Mutating a nanobody against a glutaredoxin family protein

The target is a glutaredoxin family protein from Micrococcaceae.

Target sequence: MSDHVHVEVLTKPGCHLCAEALATTEAACAEFGLSYTETNIENDAALLTQFAEEIPVLRINGTVRDFWKFDPARLRRLLAEATGPSAGR

Starting nanobody, numbered sequentially along the chain: QVQLVESGGGLVQAGGSLRLSCAASGYIDNILFMGWYRQAPGKERELVAGIPTDDDNTYYADSVKGRFTISRDNAKNTVYLQMNSLKPEDTAVYYCAAYDTTLERFAYWGQGTQVTVSS

Predicted starting complex, target first:
């Protein structure tokens, strides 16, 4: 699978939706042979200002693609698009 | 710029229904999500429901699941919130909001529409 796909989940302490979002991301990434990064926004003032009300936030290759609750089928579609030849679609 | 125009709020008895509408106009190509937030007096604004622009997988807050339905009419660039089985605790100002992928935030907000549910 493509190793140039960077999957990131932005989280914050006390975020009650984050555990489910991380579990969904881990499962989907495992299906695609990808890893993901969890980024705690509490330690980055710009990210905290920008995303505090949207967490958890899914970014793929630096672009926000989902937030709050991640639907497993939607996440798989997003990963397929990122790893497939349809980048210009 | 994107403009969001809400309608459909009002006064209703508990158990009743309302349908909110949010029409989007302007340059909407960068909108990833549209959705509804609400804010009751003295409380924090909370997310109620959201729908992505590129599929039908909707999000609902636990407090409204099974009672509220969000939908989207792409031809009209309009999202709807059908609110059924309304309770007094649903009383709030409801805001339509849109997430801009380029600005990476909910950059566009409607003026808010009041929903009041009497017991």
């Amino acid at each position: 699978m493509s190793d140039h796909v960077h999957v990131e989940v932005l989280t914050k302490p006390g975020c009650h939706l984050c555990a489910e979002a991380l579990a969904t991301t881990e499962a989907a990434c495992a299906e695609f042979g990808l890893s993901y990064t969890e980024t705690n926004i509490e330690n980055d003032a710009a990210l905290l200002t920008q995303f505090a009300e949207e967490i958890p936030v899914l970014r793929i290759n630096g672009t926000v693609r989902d937030f709050w609750k991640f639907d497993p089928a939607r996440l798989r579609r997003l990963l397929a698009e990122a790893t497939g030849p349809s980048a210009g679609r | 710029q994107v403009q969001l125009v809400e309608s459909g709020g009002g006064l209703v008895q508990a158990g009743g229904s309302l349908r909110l509408s949010c029409a989007a106009s302007g340059y909407i190509d960068n909108i990833l999500f549209m959705g509804w937030y609400r804010q009751a007096p003295g409380k924090e604004r909370e997310l109620v429901a959201g729908i992505p622009t590129d599929d039908d997988n909707t999000y609902y807050a636990d407090s409204v699941k099974g009672r509220f339905t969000i939908s989207r009419d792409n031809a009209k660039n309009t999202v709807y919130l059908q609110m059924n089985s309304l309770k007094p605790e649903d009383t709030a100002v409801y805001y339509c909001a849109a997430y801009d992928t380029t600005l990476e935030r909910f950059a566009y907000w409607g003026q808010g529409t009041q929903v009041t549910v009497s017991s």

All structures here, and all binding effects read from them, are computed rather than measured.

1. Per the model, L32V, F33L and P52I together probably lower affinity for the target. The first two sit in CDR1 and the third in CDR2, and all remain nonpolar. Neither this mutant nor the starting design can be placed reliably on the target, so contacts cannot explain the decline. The starting design remains the baseline, the best design so far.

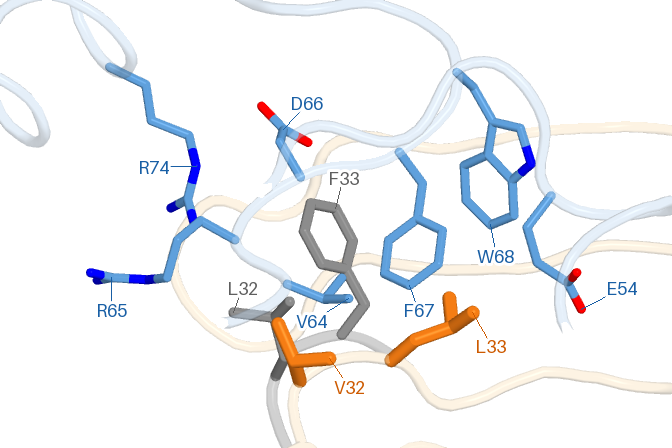
F33L and L32V near target V64, F67 and W68, with old side chains gray, new ones orange and target residues blue. In every panel, a dashed line is a polar contact in that particular model; the text follows the consensus of the predictions, so the two can differ.

2. The I28T, P52F, E104Q mutant's affinity is estimated to be far higher than the baseline's. A defined binding mode emerges. In CDR2, F52 rests against target D66, F67 and R74, plausibly because a flat ring suits both aromatic and arginine neighbours. In CDR3, Q104 makes a backbone hydrogen bond to target Q50 and lies against F51. T28 in CDR1 has no lasting contact, though the gain cannot be divided among the mutations. All three enter the baseline.

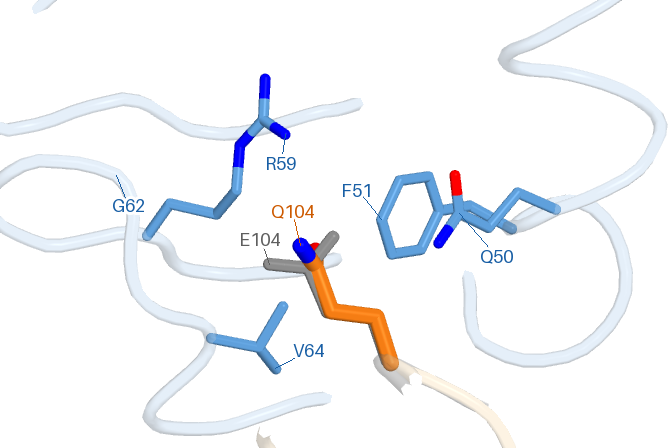
E104Q beside target Q50, F51 and V64.

3. With D55W, N57E and Q104H in place, the binder is predicted to underperform the baseline by a wide margin. D55 in CDR2 forms salt bridges with target R74 and R77, whereas tryptophan offers only packing against R77 and L78. E57 brings a negative charge close to target D71. H104 trades the backbone hydrogen bond to target Q50 for a bond to the G62 backbone. Poorer charge matching is a likely cause, and the baseline stays.

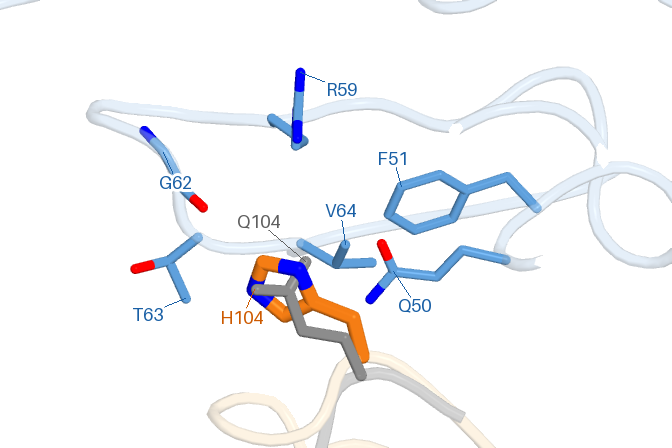
Q104H beside target Q50, F51, G62 and V64.

4. Carrying F33D, F52W and D54W, the binder forms a much weaker modelled interaction than the baseline. D54 in CDR2 pairs with target R65, R74 and R77, salt bridges that neutral W54 cannot make. D33 keeps target F67 but loses W68, while W52 hydrogen-bonds to target D66. The binder shifts, leaving its D55 near the like-charged target D71. The mutations are dropped.

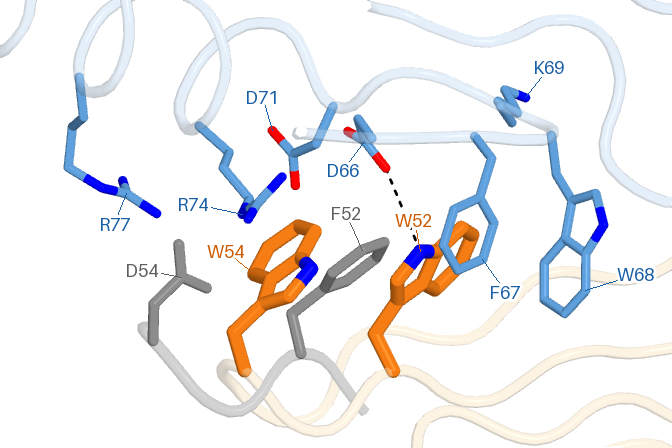
F52W and D54W among target D66, F67, D71 and R74.

5. After F52Y, D54Q and Y99A, the predicted affinity is far lower. The mutant has no dependable placement, so only the old contacts offer clues. Glutamine removes the charge facing the target's arginines, and alanine removes the CDR3 ring that covers target E54, V64 and F67. Either loss could matter, as could the new hydroxyl at binder position 52. The baseline is unchanged.

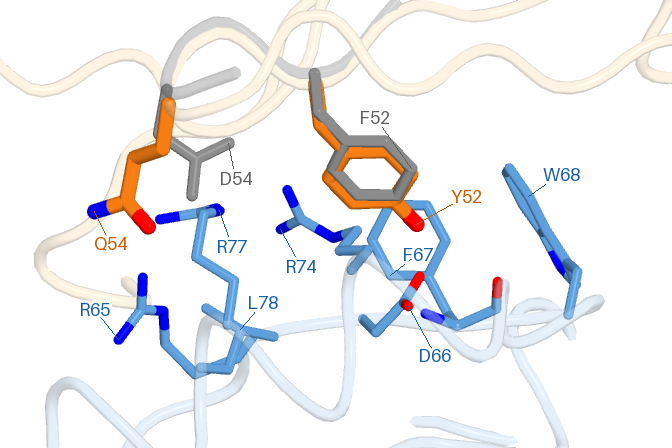
F52Y and D54Q, laid onto the earlier design's pose, near target R65, F67, R74 and R77.

6. Per the model, F52W with F106T probably lowers affinity. W52 retains contact with target F67 and R74 and hydrogen-bonds to D66. In CDR3, F106 spans target E54, F67 and W68, but the small threonine only grazes E54. Lost nonpolar contact or the bulkier ring may outweigh the new hydrogen bond. Neither mutation is kept.

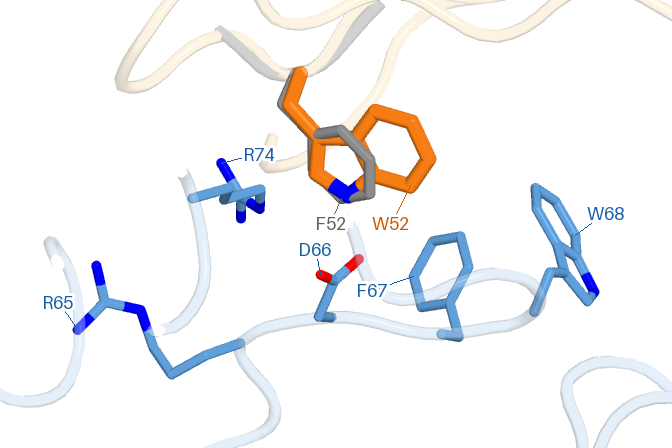
F52W beside target D66, F67 and R74.

7. The N57Y, Y99F mutant's affinity is estimated to be higher than the baseline's. Y57 in CDR2 meets target D71 and R74, as asparagine does, but presumably offers them more surface. F99 gives up target E54 and stays on V64 and F67, nonpolar partners suited to a ring without a hydroxyl. Binder Q104 also gains a hydrogen bond to the target V64 backbone. Both mutations are carried forward.

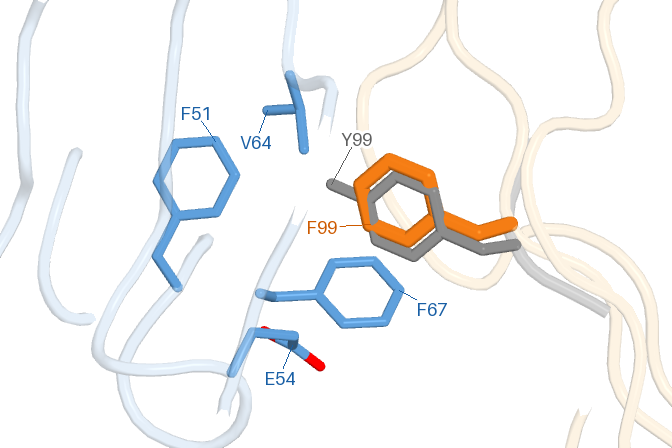
Y99F among target F51, E54, V64 and F67.

8. With Y59V, L103Y and F106I in place, the binder is predicted to outperform the baseline. V59 in CDR2 keeps target W68 but loses K69, I106 retains only target E54, and Y103 in CDR3 brushes target Q50 just as leucine does. New hydrogen bonds appear elsewhere: binder Y37 to target E54, Y57 to target D71, and the Y60 backbone to target K69. The smaller side chains may let these neighbours settle into place. All three mutations join the baseline.

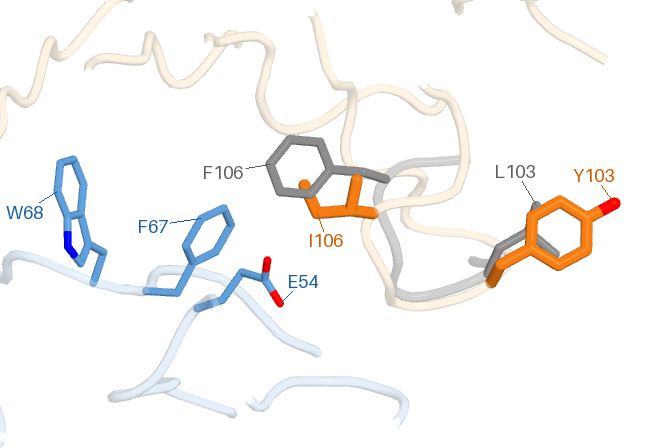
F106I and L103Y, shown with target E54, F67 and W68.

9. Carrying F52Y, Y57T and R105K, the binder forms a much weaker computed interaction than the baseline. Y52 hydrogen-bonds to target D66 and the F67 backbone but no longer packs against F67. T57 loses the hydrogen bond to target D71, and framework Y37 loses its bond to target E54. K105 in CDR3, like the arginine, makes only glancing contact. The new polar contacts apparently do not repay the losses, and the baseline stands.

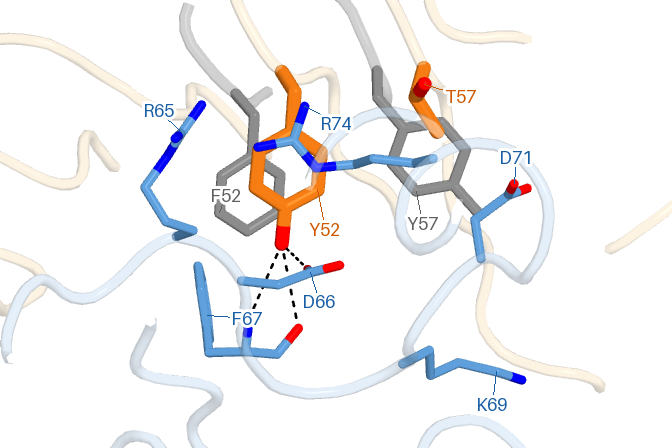
F52Y and Y57T near target D66, F67, D71 and R74.

10. After V59Y, T102I and Q104E, the expected affinity is lower. E104 gains a salt bridge with target R59 but gives up the bond to the V64 backbone, perhaps because glutamate lacks glutamine's side-chain donor. Y59 regains target K69, and I102 in CDR3 has no stable partner, as before. The hydrogen bonds from binder Y37 and Y57 disappear, which may offset the added contacts. The mutant is set aside.

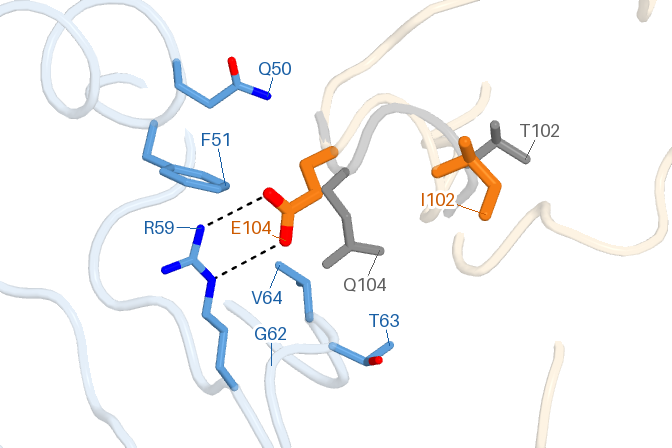
Q104E and T102I, shown with target Q50, F51, R59 and V64.

11. Per the model, D55T with F99P probably lowers affinity sharply. Neither new residue holds on to the target. Threonine forfeits the salt bridges to target R74 and R77, and proline abandons the nonpolar patch of target F51, V64 and F67. The binder moves to a different pose, consistent with losing anchors in both CDR2 and CDR3. Neither mutation is retained.

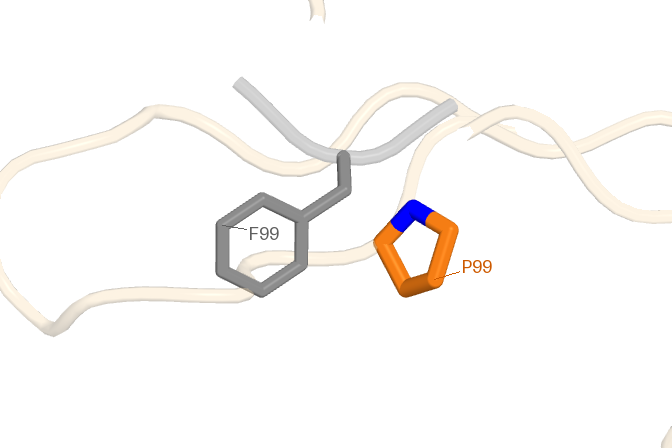
F99P, with the old binder laid onto the new pose and no target residue near enough to draw.

12. The F33E, D55N, Y57T mutant's affinity is estimated to be far below the baseline's. Asparagine is about the size of aspartate, yet N55 only skims target R74 and R77, suggesting that charge is what counts there. E33 places an acid against the nonpolar target F67, and T57 again lacks the hydrogen bond to target D71. Each could contribute, and the baseline stays.

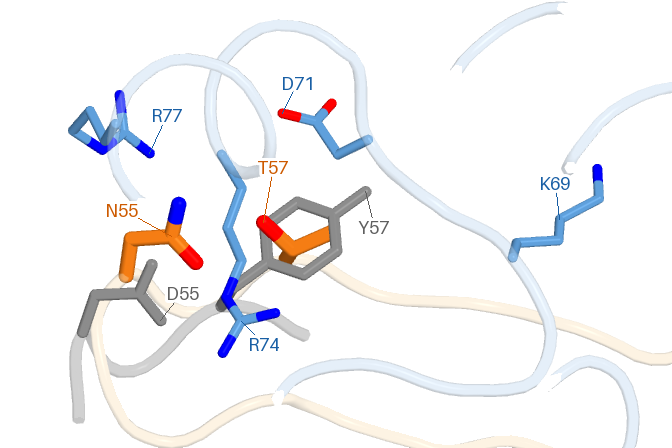
Y57T and D55N near target D71, R74 and R77.

13. With F52L, Y57A and V59S in place, the binder is predicted to underperform the baseline. L52 still reaches target R74 but not D66 or F67, and A57 lets go of target D71 and R74. S59 keeps target W68 and adds K69. Removing the two CDR2 rings probably leaves this surface less well covered. The mutations are dropped.

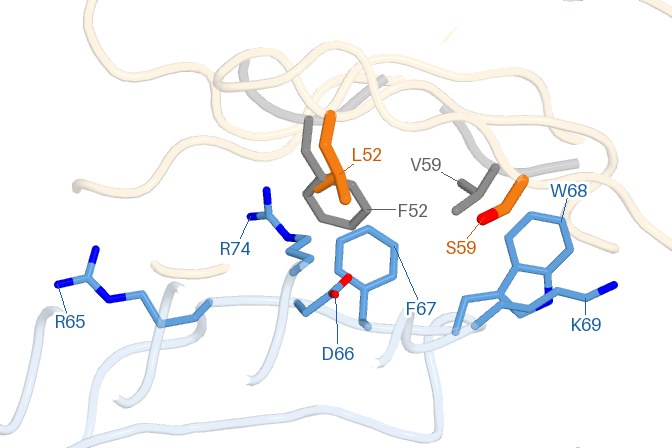
F52L and V59S near target F67, W68, K69 and R74.

14. Carrying F33L and F52Y, the binder forms a far weaker modelled interaction than the baseline. Both original phenylalanines lie against target F67, and without them the model finds no convincing binding mode. The changes look conservative, so this aromatic cluster may demand a close fit, though there are no new contacts to confirm that. The baseline is unchanged.

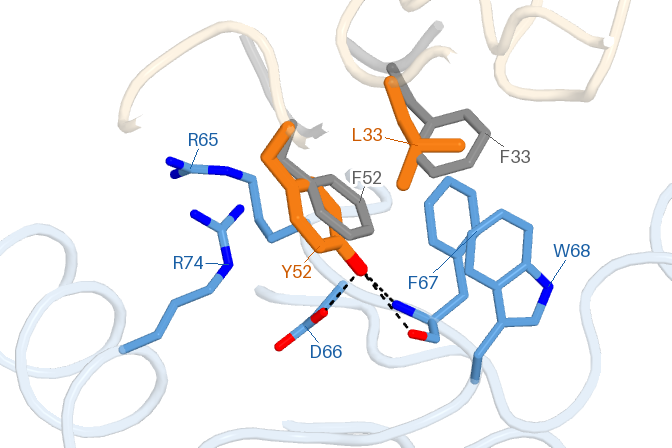
F52Y and F33L, shown with target D66, F67, W68 and R74.

15. After D55E and I106H, the predicted affinity is lower. E55 preserves the salt bridges to target R74 and R77, while H106 adds a hydrogen bond to target E54 and contact with F67. Binder Y60 loses its backbone bond to target K69, but otherwise the contacts do little to explain the decline. Neither mutation is kept.

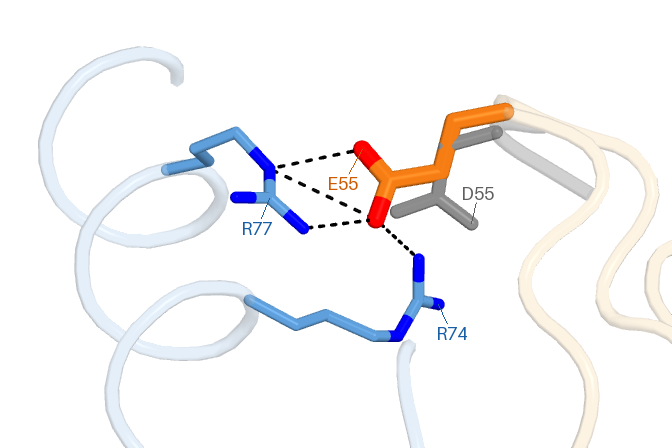
D55E beside target R74 and R77.

16. Per the model, F52Y, Y103G and R105S probably reduce affinity greatly. Y52 again hydrogen-bonds to target D66 while losing its packing against F67. Binder positions 103 and 105 have only marginal contacts before and after, although glycine could loosen CDR3. The pose changes, and framework Y37, R45 and L47 lose their interactions with target E54, E53 and W68, respectively. The baseline stands.

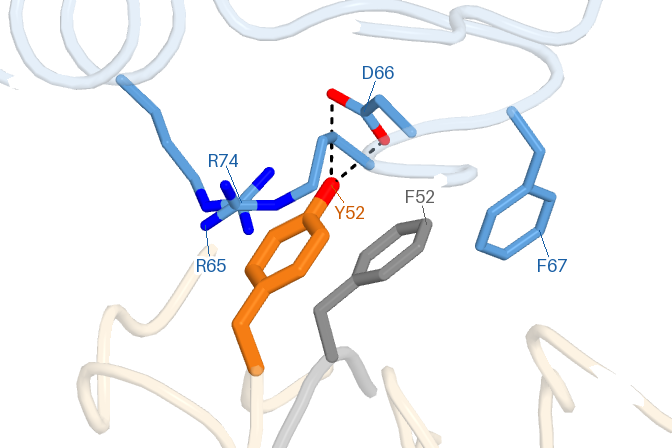
F52Y among target R65, D66, F67 and R74.

17. The Y57F, F99L, Q104R mutant's affinity is estimated to be much lower than the baseline's. F57 has no hydroxyl to bond with target D71. L99 keeps target V64 but loses F51 and F67, and the long R104 leaves target Q50, T63 and V64 for N61 and G62. The binder is repositioned, plausibly because several supports weaken together. The mutant is set aside.

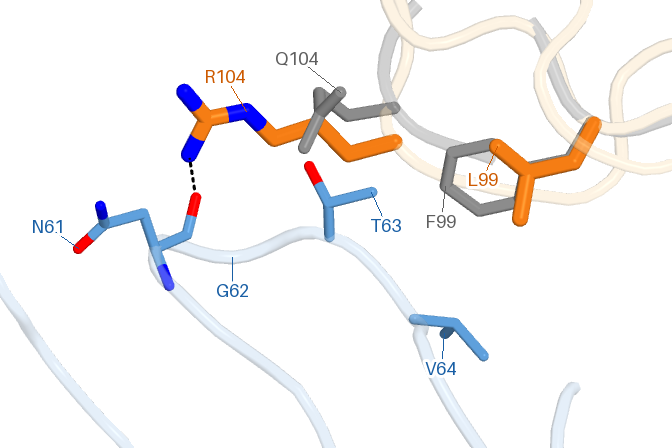
Q104R and F99L, with the old binder laid onto the new pose, near target N61, G62, T63 and V64.

18. With Y57N, R105Y and I106A in place, the binder is predicted to fall far short of the baseline. Y105 gains packing against target Q50, F51 and V64, where arginine only grazes Q50. However, N57 loses target D71, A106 loses target E54, and binder Y37 no longer bonds to that glutamate. Binder F99 also leaves target F51, so the new ring may partly displace existing contact. The baseline stays.

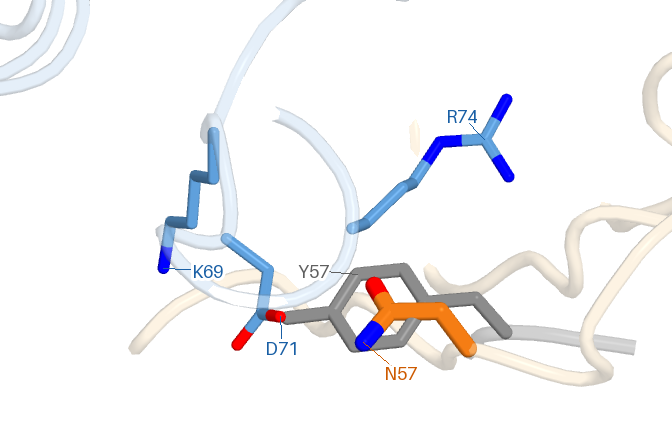
Y57N beside target K69, D71 and R74.

The best design overall is mutant 8, which carries I28T, P52F, N57Y, Y59V, Y99F, L103Y, E104Q and F106I. It has a confidently modelled interface and is predicted to bind far better than the starting design.

Final sequence: QVQLVESGGGLVQAGGSLRLSCAASGYTDNILFMGWYRQAPGKERELVAGIFTDDDYTVYADSVKGRFTISRDNAKNTVYLQMNSLKPEDTAVYYCAAFDTTYQRIAYWGQGTQVTVSS

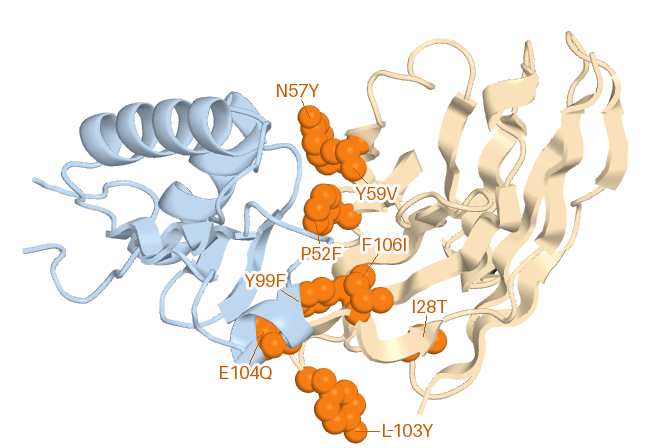
The whole final complex, with the target pale blue, the binder pale orange and side chains that differ from the start as orange spheres.

What does this target want from a binder? Every mutant combines mutations, so preferences at single positions are inferences. The predictions favor phenylalanines at binder positions 33, 52 and 99, gathered around target F67, with F99 also covering target F51 and V64. They favor aspartates at binder positions 54 and 55 facing target R65, R74 and R77, a tyrosine at 57 that both packs against and hydrogen-bonds to target D71, and a glutamine at 104 that bonds to the target V64 backbone. Moderately sized nonpolar residues, V59 and I106, accompany useful framework contacts, notably binder Y37 to target E54.

The predictions disfavor neutralizing the CDR2 aspartates, placing acids beside target D71 or F67, and removing the ring at binder position 57 or 99. Every mutant that replaces F52 fares worse, even with another aromatic residue. An added hydrogen bond or salt bridge is no assurance of better predicted binding when established contacts are lost along with it.